# Editing a nanobody against a putative pterin-4-alpha-carbinolamine dehydratase

The target is a putative pterin-4-alpha-carbinolamine dehydratase from Actinomycetes.

Target sequence: MGLLDDDRITAALTELDGWQRDGDAIAKTFTFSSFGAAMAFMAAAAPRIDEMDHHPEWSNVYDRVTVRLSSHDAGGITERDVTLATVLEQVSGTVP

Starting nanobody, numbered sequentially along the chain: QVQLQESGGGLVQAGGSLRLSCTTSGFLSSLYVHSWFRQAPGEEREFVGAIYGLLDLTDYADSVEGRFTISRDNAKNTFYLQMNSLKTEDTAVYYCARGVPVGDRDLRGARFDVWGQGTQVTVSS

Here is the predicted structure of the unmutated complex.
């Protein structure tokens, strides 16, 4: 199942700069140099997200992408949410 | 820049045990896949095993499963390969590596971008 207890969620968040717990989810707003860069981030992330078959709730406003990760089938935050956050951080580092 | 350094290699008789250590120059992060690979002379580098995540997910090559165990000690920024019931075919240079996960189900498919220098393990008959 991969459901994380509070201590493990806290540990994950200390390693995930800018991510915060939001109820049954973890969330971050990424800021890029432009709208084009924000779109490039989402496009680059898409095949990685498809590969995991674990999809974020996310939105874009101008140069920002707000991401919220949760596992509805598990009723909370799972290892898969932390894994996807890590993948998104890697992808964000490839975009200006 | 994170660096990895292996230690603990050496000569051991078949049936024996050996423990390899991989020390990271920075924090041993649960967000990365930490893995052991090995390479025998004239062969391609092959996956041995990996550990990942806050729940210590593990994966092992079929050839070592049941004999080798990966563990980690976050306080020492070190992860280990405990090798038991060693066979002569386990003779190789062993490398530790750190990779970015692709997903939570394919640890050997991680994108390994940091490698140690390697440590020789020789199993004599």
């Amino acid at each position: 199942m991969g459901l994380l207890d509070d201590d493990r969620i806290t540990a994950a968040l200390t390693e995930l700069d800018g991510w915060q717990r939001d109820g049954d989810a973890i969330a971050k707003t990424f800021t890029f140099s432009s709208f084009g860069a924000a779109m490039a981030f989402m496009a680059a992330a898409a095949p990685r997200i498809d590969e995991m078959d674990h999809h974020p709730e996310w939105s874009n406003v101008y140069d920002r992408v707000t991401v919220r990760l949760s596992s509805h089938d598990a009723g909370g935050i799972t290892e898969r949410d932390v894994t996807l956050a890590t993948v998104l951080e890697q992808v964000s580092g490839t975009v200006p | 820049q994170v660096q990895l350094q292996e230690s603990g290699g050496g000569l051991v008789q078949a049936g024996g045990s050996l423990r390899l250590s991989c020390t990271t120059s920075g924090f041993l992060s649960s967000l990365y896949v930490h893995s052991w690979f090995r390479q025998a002379p004239g062969e391609e580098r092959e996956f041995v095993g990996a550990i990942y995540g806050l729940l210590d997910l593990t994966d092992y090559a079929d050839s070592v499963e049941g004999r080798f165990t990966i563990s980690r000690d976050n306080a020492k920024n070190t992860f280990y390969l405990q090798m038991n019931s060693l066979k002569t075919e386990d003779t190789a240079v062993y490398y530790c590596a750190r990779g970015v996960p692709v997903g939570d189900r394919d640890l050997r498919g991680a994108r390994f971008d940091v490698w140690g220098q390697g440590t020789q393990v020789t199993v004599s008959s």

None of these binders has been made or tested, so every structure and outcome is a computed prediction.

## The binder's CDR3 and CDR2 loops

Binder Pro101 rests against target Thr83 and Thr86, and its backbone hydrogen-bonds to target Arg48. What does P101L do?

Prediction: The variant is a poorer predicted binder, and the starting design remains the baseline. The model cannot place it reliably, so its contacts are unknown. Proline's rigid ring may help shape CDR3 in this setting.

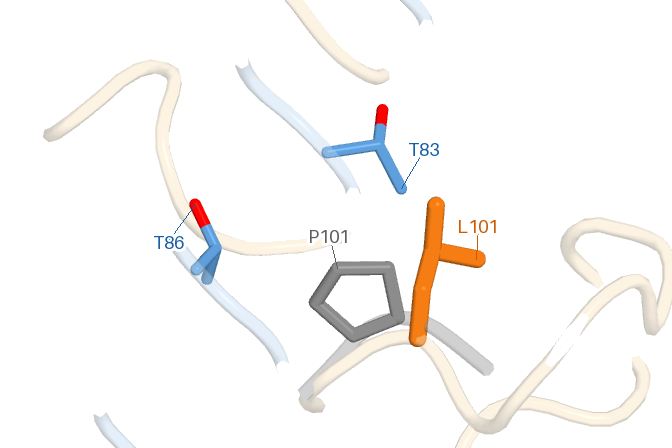
P101L laid onto the earlier pose, with the old side chain gray, the new one orange, and target Thr83 and Thr86 blue. In every panel, a dashed line is a polar contact in that particular model; the description keeps to bonds found in a majority of the models.

Binder Gly53, in CDR2, only grazes target Glu79. What comes of adding a methyl group with G53A?

Prediction: The modelled interface improves greatly, and this variant becomes the baseline. Ala53 makes no lasting target contact, but binder Ser30 gains a hydrogen bond to target Glu15, while binder Leu31 and Tyr32 settle against target Ala12 and Thr86, respectively. Binder Leu54 and Leu55 give up some contacts. Alanine probably acts indirectly, by restricting the backbone.

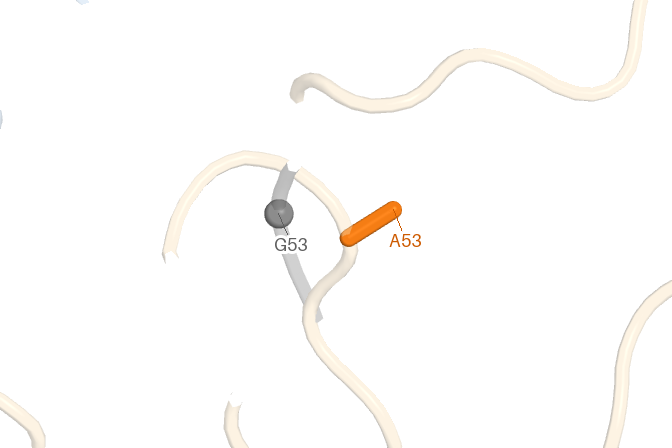
G53A, with the old binder laid onto the new pose and no target residue near enough to draw.

## Around the target's Arg48 and Arg8

Binder Tyr52 brushes target Glu79 and Thr83, Pro101 lies against target Thr83, and Gly103 has no steady partner. Binder Arg111 forms a salt bridge with target Glu51 while pressing against the like-charged target Arg48. How does Y52N/P101L/G103R/R111Y fare?

Prediction: It comes out behind in the prediction and is dropped. Asn52 has no stable contact, and Leu101 only skims target Thr83 and Val87. Arg103 pairs with Glu51, and Tyr111 meets Arg48 and hydrogen-bonds to Glu51. These gains do not explain the decline, and no single edit can be blamed.

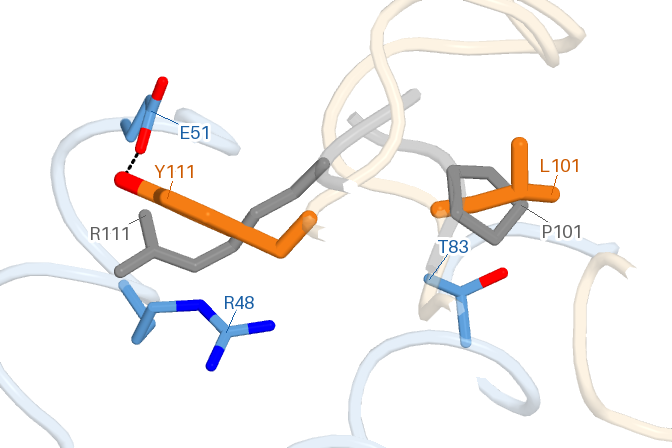
R111Y and P101L beside target Arg48, Glu51 and Thr83.

What if R111F alone removes the binder's positive charge beside target Arg48 and Glu51?

Prediction: The variant is less likely to bind, by the model, so Arg111 stays. Phe111 hardly reaches Arg48 and cannot form the Glu51 salt bridge. Binder Asp113 gains a hydrogen bond to target Gln90, but binder Pro101, Val102 and Asp104 lose contacts. In this version of CDR3, the arginine may hold its neighbours in place.

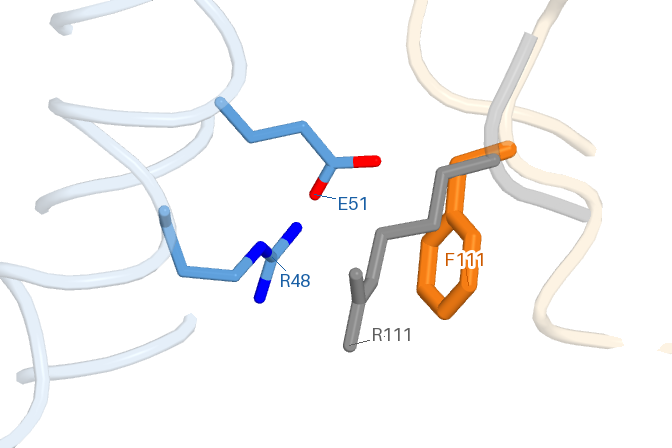
R111F with target Arg48 and Glu51.

Binder Asp56, in CDR2, forms a salt bridge with target Arg8. What follows from D56P?

Prediction: The modelled interface deteriorates sharply, and the edit is discarded. Pro56 only grazes Arg8, although the backbone of binder Leu55 gains a hydrogen bond to it. The lost charge pair, proline's constraint on the backbone, or both could be responsible.

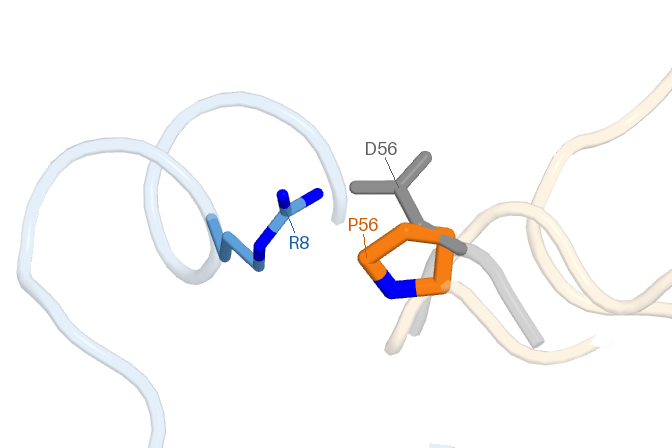
D56P next to target Arg8.

## The binder's CDR1 and CDR3 contacts

Binder Ser30 hydrogen-bonds to target Glu15, Tyr32 rests on target Thr86, Asp56 pairs with target Arg8, and Val102 lies against target Glu51. What is the effect of S30K/Y32H/D56E/V102H?

Prediction: This is a poorer predicted binder, and the baseline stands. Glu56 preserves the salt bridge, but Lys30 keeps only the backbone bond to Glu15, and both histidines touch the target faintly. Binder Pro101 and Asp104 also lose contacts. Several small losses may add up, though their shares cannot be separated.

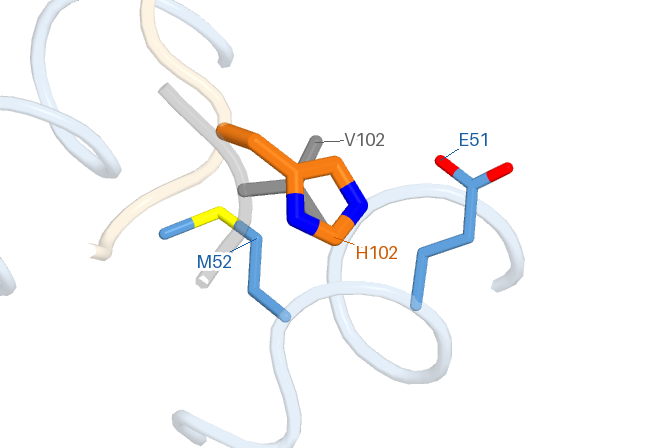
V102H near target Glu51 and Met52.

Binder Val100 is in glancing contact with target Arg48, Thr83, Thr86, Val87 and Gln90. What does the larger side chain of V100Y do?

Prediction: Predicted binding is about the same, and Val100 is kept. Tyr100 hydrogen-bonds to Arg48 and fits against Thr83 and Val87, while the backbone of binder Val102 bonds to target Arg80. However, binder Pro101 loses its packing against Thr83, and binder Asp104 its salt bridge to Arg80. Gains and losses plausibly cancel.

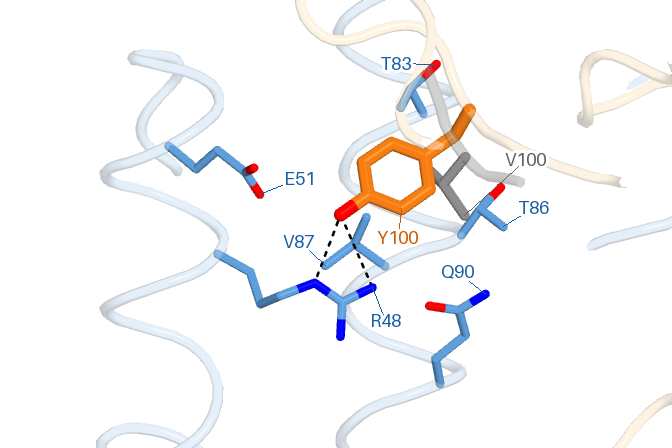
V100Y among target Arg48, Glu51, Thr83, Thr86, Val87 and Gln90.

Binder Ser29 hydrogen-bonds to target Glu15, while binder Asp104, Arg105 and Arg111 form salt bridges with target Arg80, Glu79 and Glu51, respectively. Where does S29T/D104T/R105S/R111Y land?

Prediction: It falls far behind in the prediction and is not kept. Thr29 retains the hydrogen bond, but Thr104 and Ser105 have no steady partners, and Tyr111 merely brushes target Arg48. Removing CDR3's complementary charges together is the likely cause.

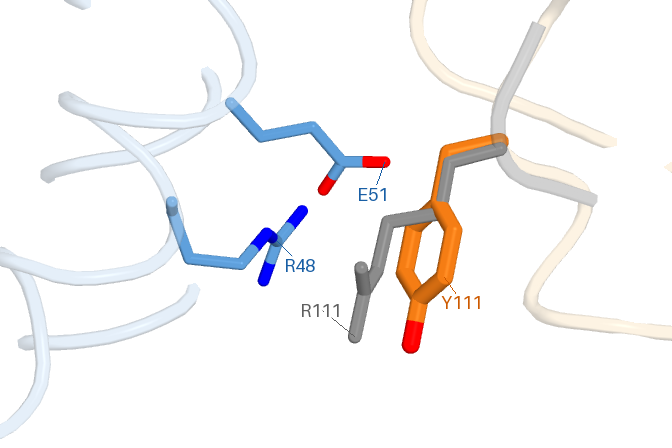
The R111Y edit of this variant, with target Arg48 and Glu51.

And what does R111Y do alone, replacing the binder arginine that lies against target Arg48 and pairs with target Glu51?

Prediction: The modelled interface deteriorates, leaving the baseline unchanged. Tyr111 finds no stable contact, binder Val102 leaves Glu51, and binder Asp104 loses its bridge to target Arg80. As with R111F, this suggests that the present loop depends on Arg111. The smaller setback implies that the previous variant's other edits carry a cost too.

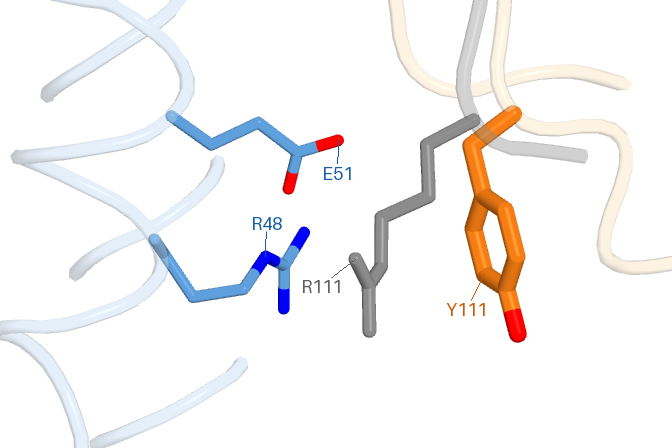
R111Y alone, beside target Arg48 and Glu51.

Binder Leu31, in CDR1, nestles among target Ala12, Glu15, Leu16 and Val82. What happens with L31G?

Prediction: By the model, binding becomes less likely, so Leu31 remains. Gly31 scarcely reaches Glu15 and Val82, and binder Ser29 loses its hydrogen bond to Glu15. Leucine probably both covers this largely nonpolar patch and steadies the polar contacts next to it.

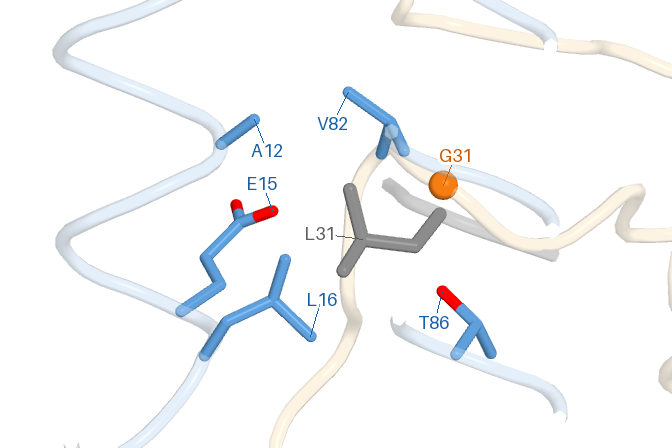
L31G with target Ala12, Glu15, Leu16, Val82 and Thr86.

Binder Gly103, in CDR3, has no persistent contact with the target. How does G103R perform by itself?

Prediction: The variant is a better predicted binder and becomes the baseline. Arg103 shows no persistent contact here either, so the contacts do not explain the gain. An effect on loop shape or longer-range charge attraction is possible.

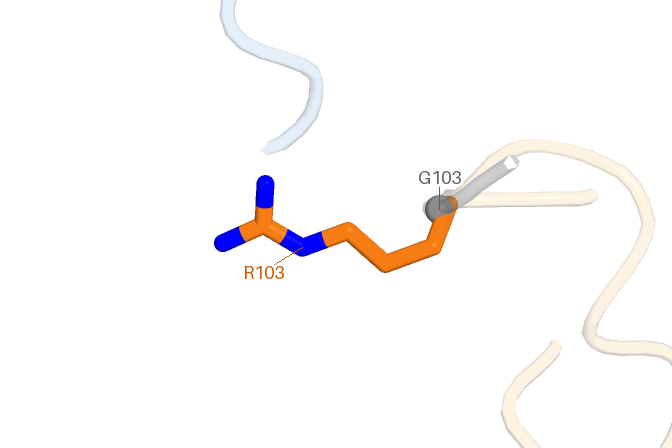
G103R, with no target residue close enough to show.

## The patches at the target's Val82 and Gln90

Binder Tyr52 skims target Glu79 and Thr83, and binder Leu54 lies against target Glu79 and Val82, with a backbone bond to target Arg8. Binder Pro101 still meets Thr83, and Arg111 still meets target Arg48 and Glu51. What does Y52N/L54F/P101L/R111F do?

Prediction: It comes out ahead in the prediction, and all four edits enter the baseline. Phe54 keeps the backbone bond and spreads across target Leu4, Arg8, Ala12 and Val82. Asn52 has no steady contact, Leu101 rests on Thr83, and Phe111 lies against target Arg48 and Gln90, bonding to the latter through its backbone. Binder Val100 now fits against target Thr86, Val87 and Gln90, although binder Asp56 loses its salt bridge.

P101L and R111F are each unfavorable alone on earlier baselines, so either their effects depend on their neighbours or the other edits outweigh them.

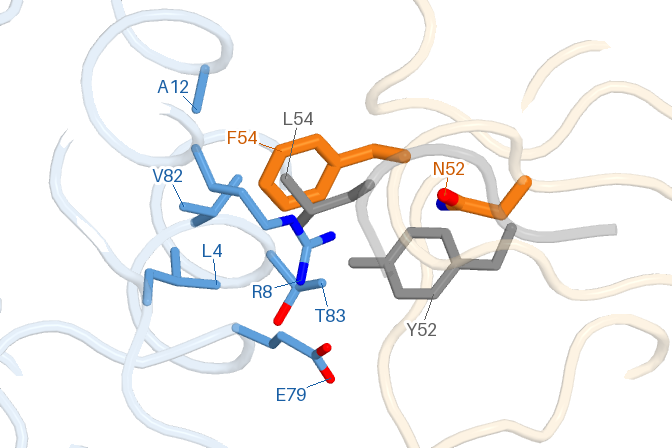
L54F and Y52N with target Leu4, Arg8, Ala12, Glu79, Val82 and Thr83.

Binder Phe54 now covers target Leu4, Arg8, Ala12 and Val82. What results from reversing just that edit, with F54L?

Prediction: The variant is a much poorer predicted binder, so Phe54 stays. Leu54 holds the backbone bond to Arg8 but packs only against Ala12, and binder Leu31 loses its hold on Val82. This isolates a contribution from phenylalanine, whose broad ring probably fills the patch better than leucine does.

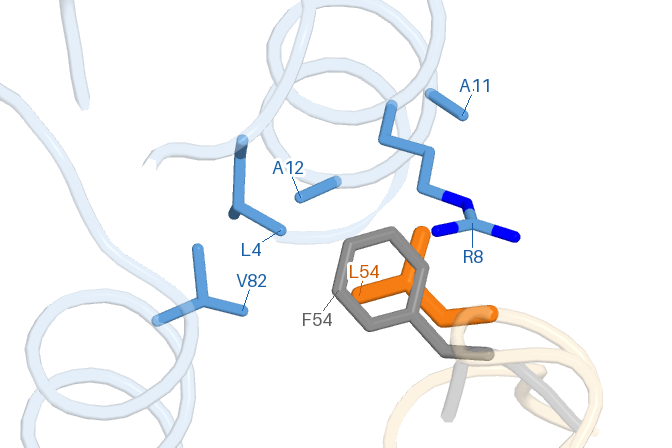
F54L among target Leu4, Arg8, Ala11, Ala12 and Val82.

Binder Phe111 leans on target Arg48 and Gln90, with a backbone hydrogen bond to Gln90. What does a negative charge, F111D, bring?

Prediction: The two designs are roughly level in the prediction, and Phe111 is retained. Asp111 keeps the backbone bond and forms a salt bridge with Arg48. Charge pairing appears to make up for the lost ring packing.

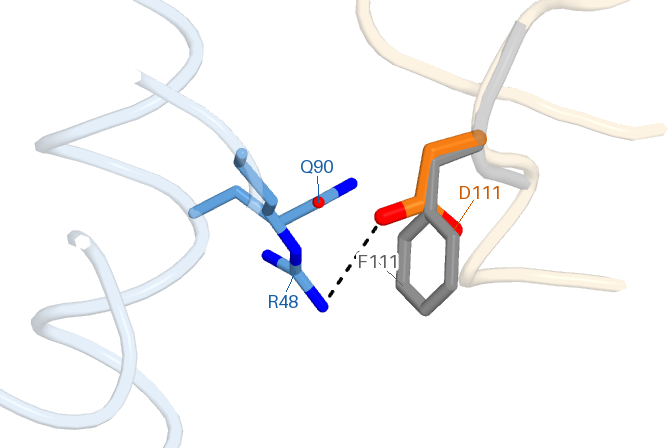
F111D with target Arg48 and Gln90.

## Around the target's Glu15 and Glu51

Binder Ser30 hydrogen-bonds to target Glu15 through both backbone and side chain. How does S30R compare?

Prediction: The modelled interface is about as good as before, and Ser30 stays. Arg30 keeps the backbone bond and lies along Glu15 without forming a salt bridge. Trading a hydrogen bond for packing seems to be an even exchange.

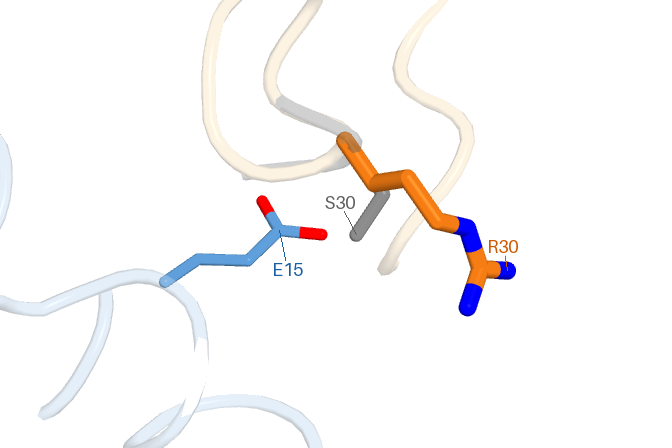
S30R beside target Glu15.

Binder Leu28 has no regular partner, Tyr32 rests on target Thr86, Val102 on target Glu51 and Met52, and Phe111 on target Arg48 and Gln90. What is the outcome of L28G/Y32L/V102L/F111R?

Prediction: The variant is far less likely to bind, by the model, and is set aside. Gly28 grazes target Glu15, Leu32 keeps Thr86, and Leu102 keeps only Glu51. Arg111 pairs with Glu51 but sits by the positive Arg48 and lacks the Gln90 bond. Binder Arg103 loses the Glu51 salt bridge it has in this baseline, and binder Phe54 and Val100 lose some packing. The binder's two arginines may compete for Glu51, but no edit is isolated here.

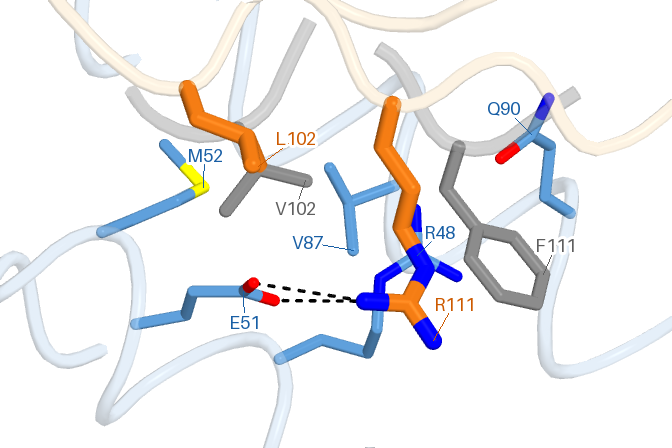
F111R and V102L with target Arg48, Glu51, Met52, Val87 and Gln90.

## The whole interface

The best design carries Y52N/G53A/L54F/P101L/G103R/R111F. It is a far better predicted binder than the start, with a confidently modelled interface.

Final sequence: QVQLQESGGGLVQAGGSLRLSCTTSGFLSSLYVHSWFRQAPGEEREFVGAINAFLDLTDYADSVEGRFTISRDNAKNTFYLQMNSLKTEDTAVYYCARGVLVRDRDLRGAFFDVWGQGTQVTVSS

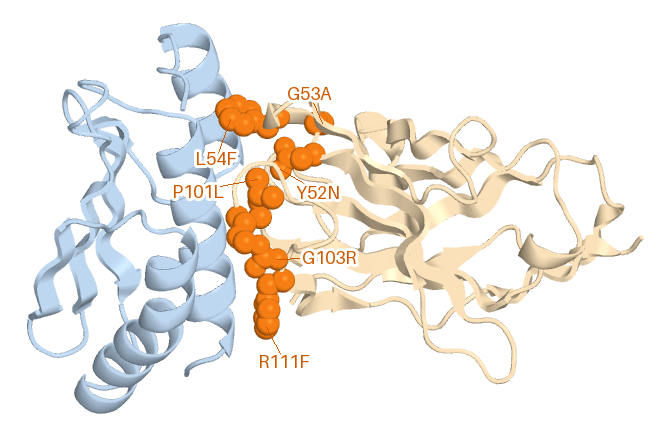
The final complex, with the target pale blue, the binder pale orange and side chains that differ from the start as orange spheres.

What does this target want from a binder? The predictions favor nonpolar cover around target Ala12 and Val82, supplied by an aromatic ring at binder position 54 and leucine at 31. They prefer alanine to glycine at binder position 53, and the best design holds target Glu15 with hydrogen bonds from binder Ser29 and Ser30.

In CDR3, they favor nonpolar side chains at 100 to 102, followed by complementary charges: binder Arg103, Asp104 and Arg105 face target Glu51, Arg80 and Glu79. Binder position 111 depends on context. Arginine beats the aromatic residues in the earlier loop, whereas phenylalanine and aspartate serve about equally beside target Arg48 in the final one.

The predictions argue against shrinking binder residues 31 or 54, placing proline at 56, or stripping CDR3 of its salt bridges. They also favor judging an edit by the whole interface, since a new contact can come at the cost of a neighbouring one.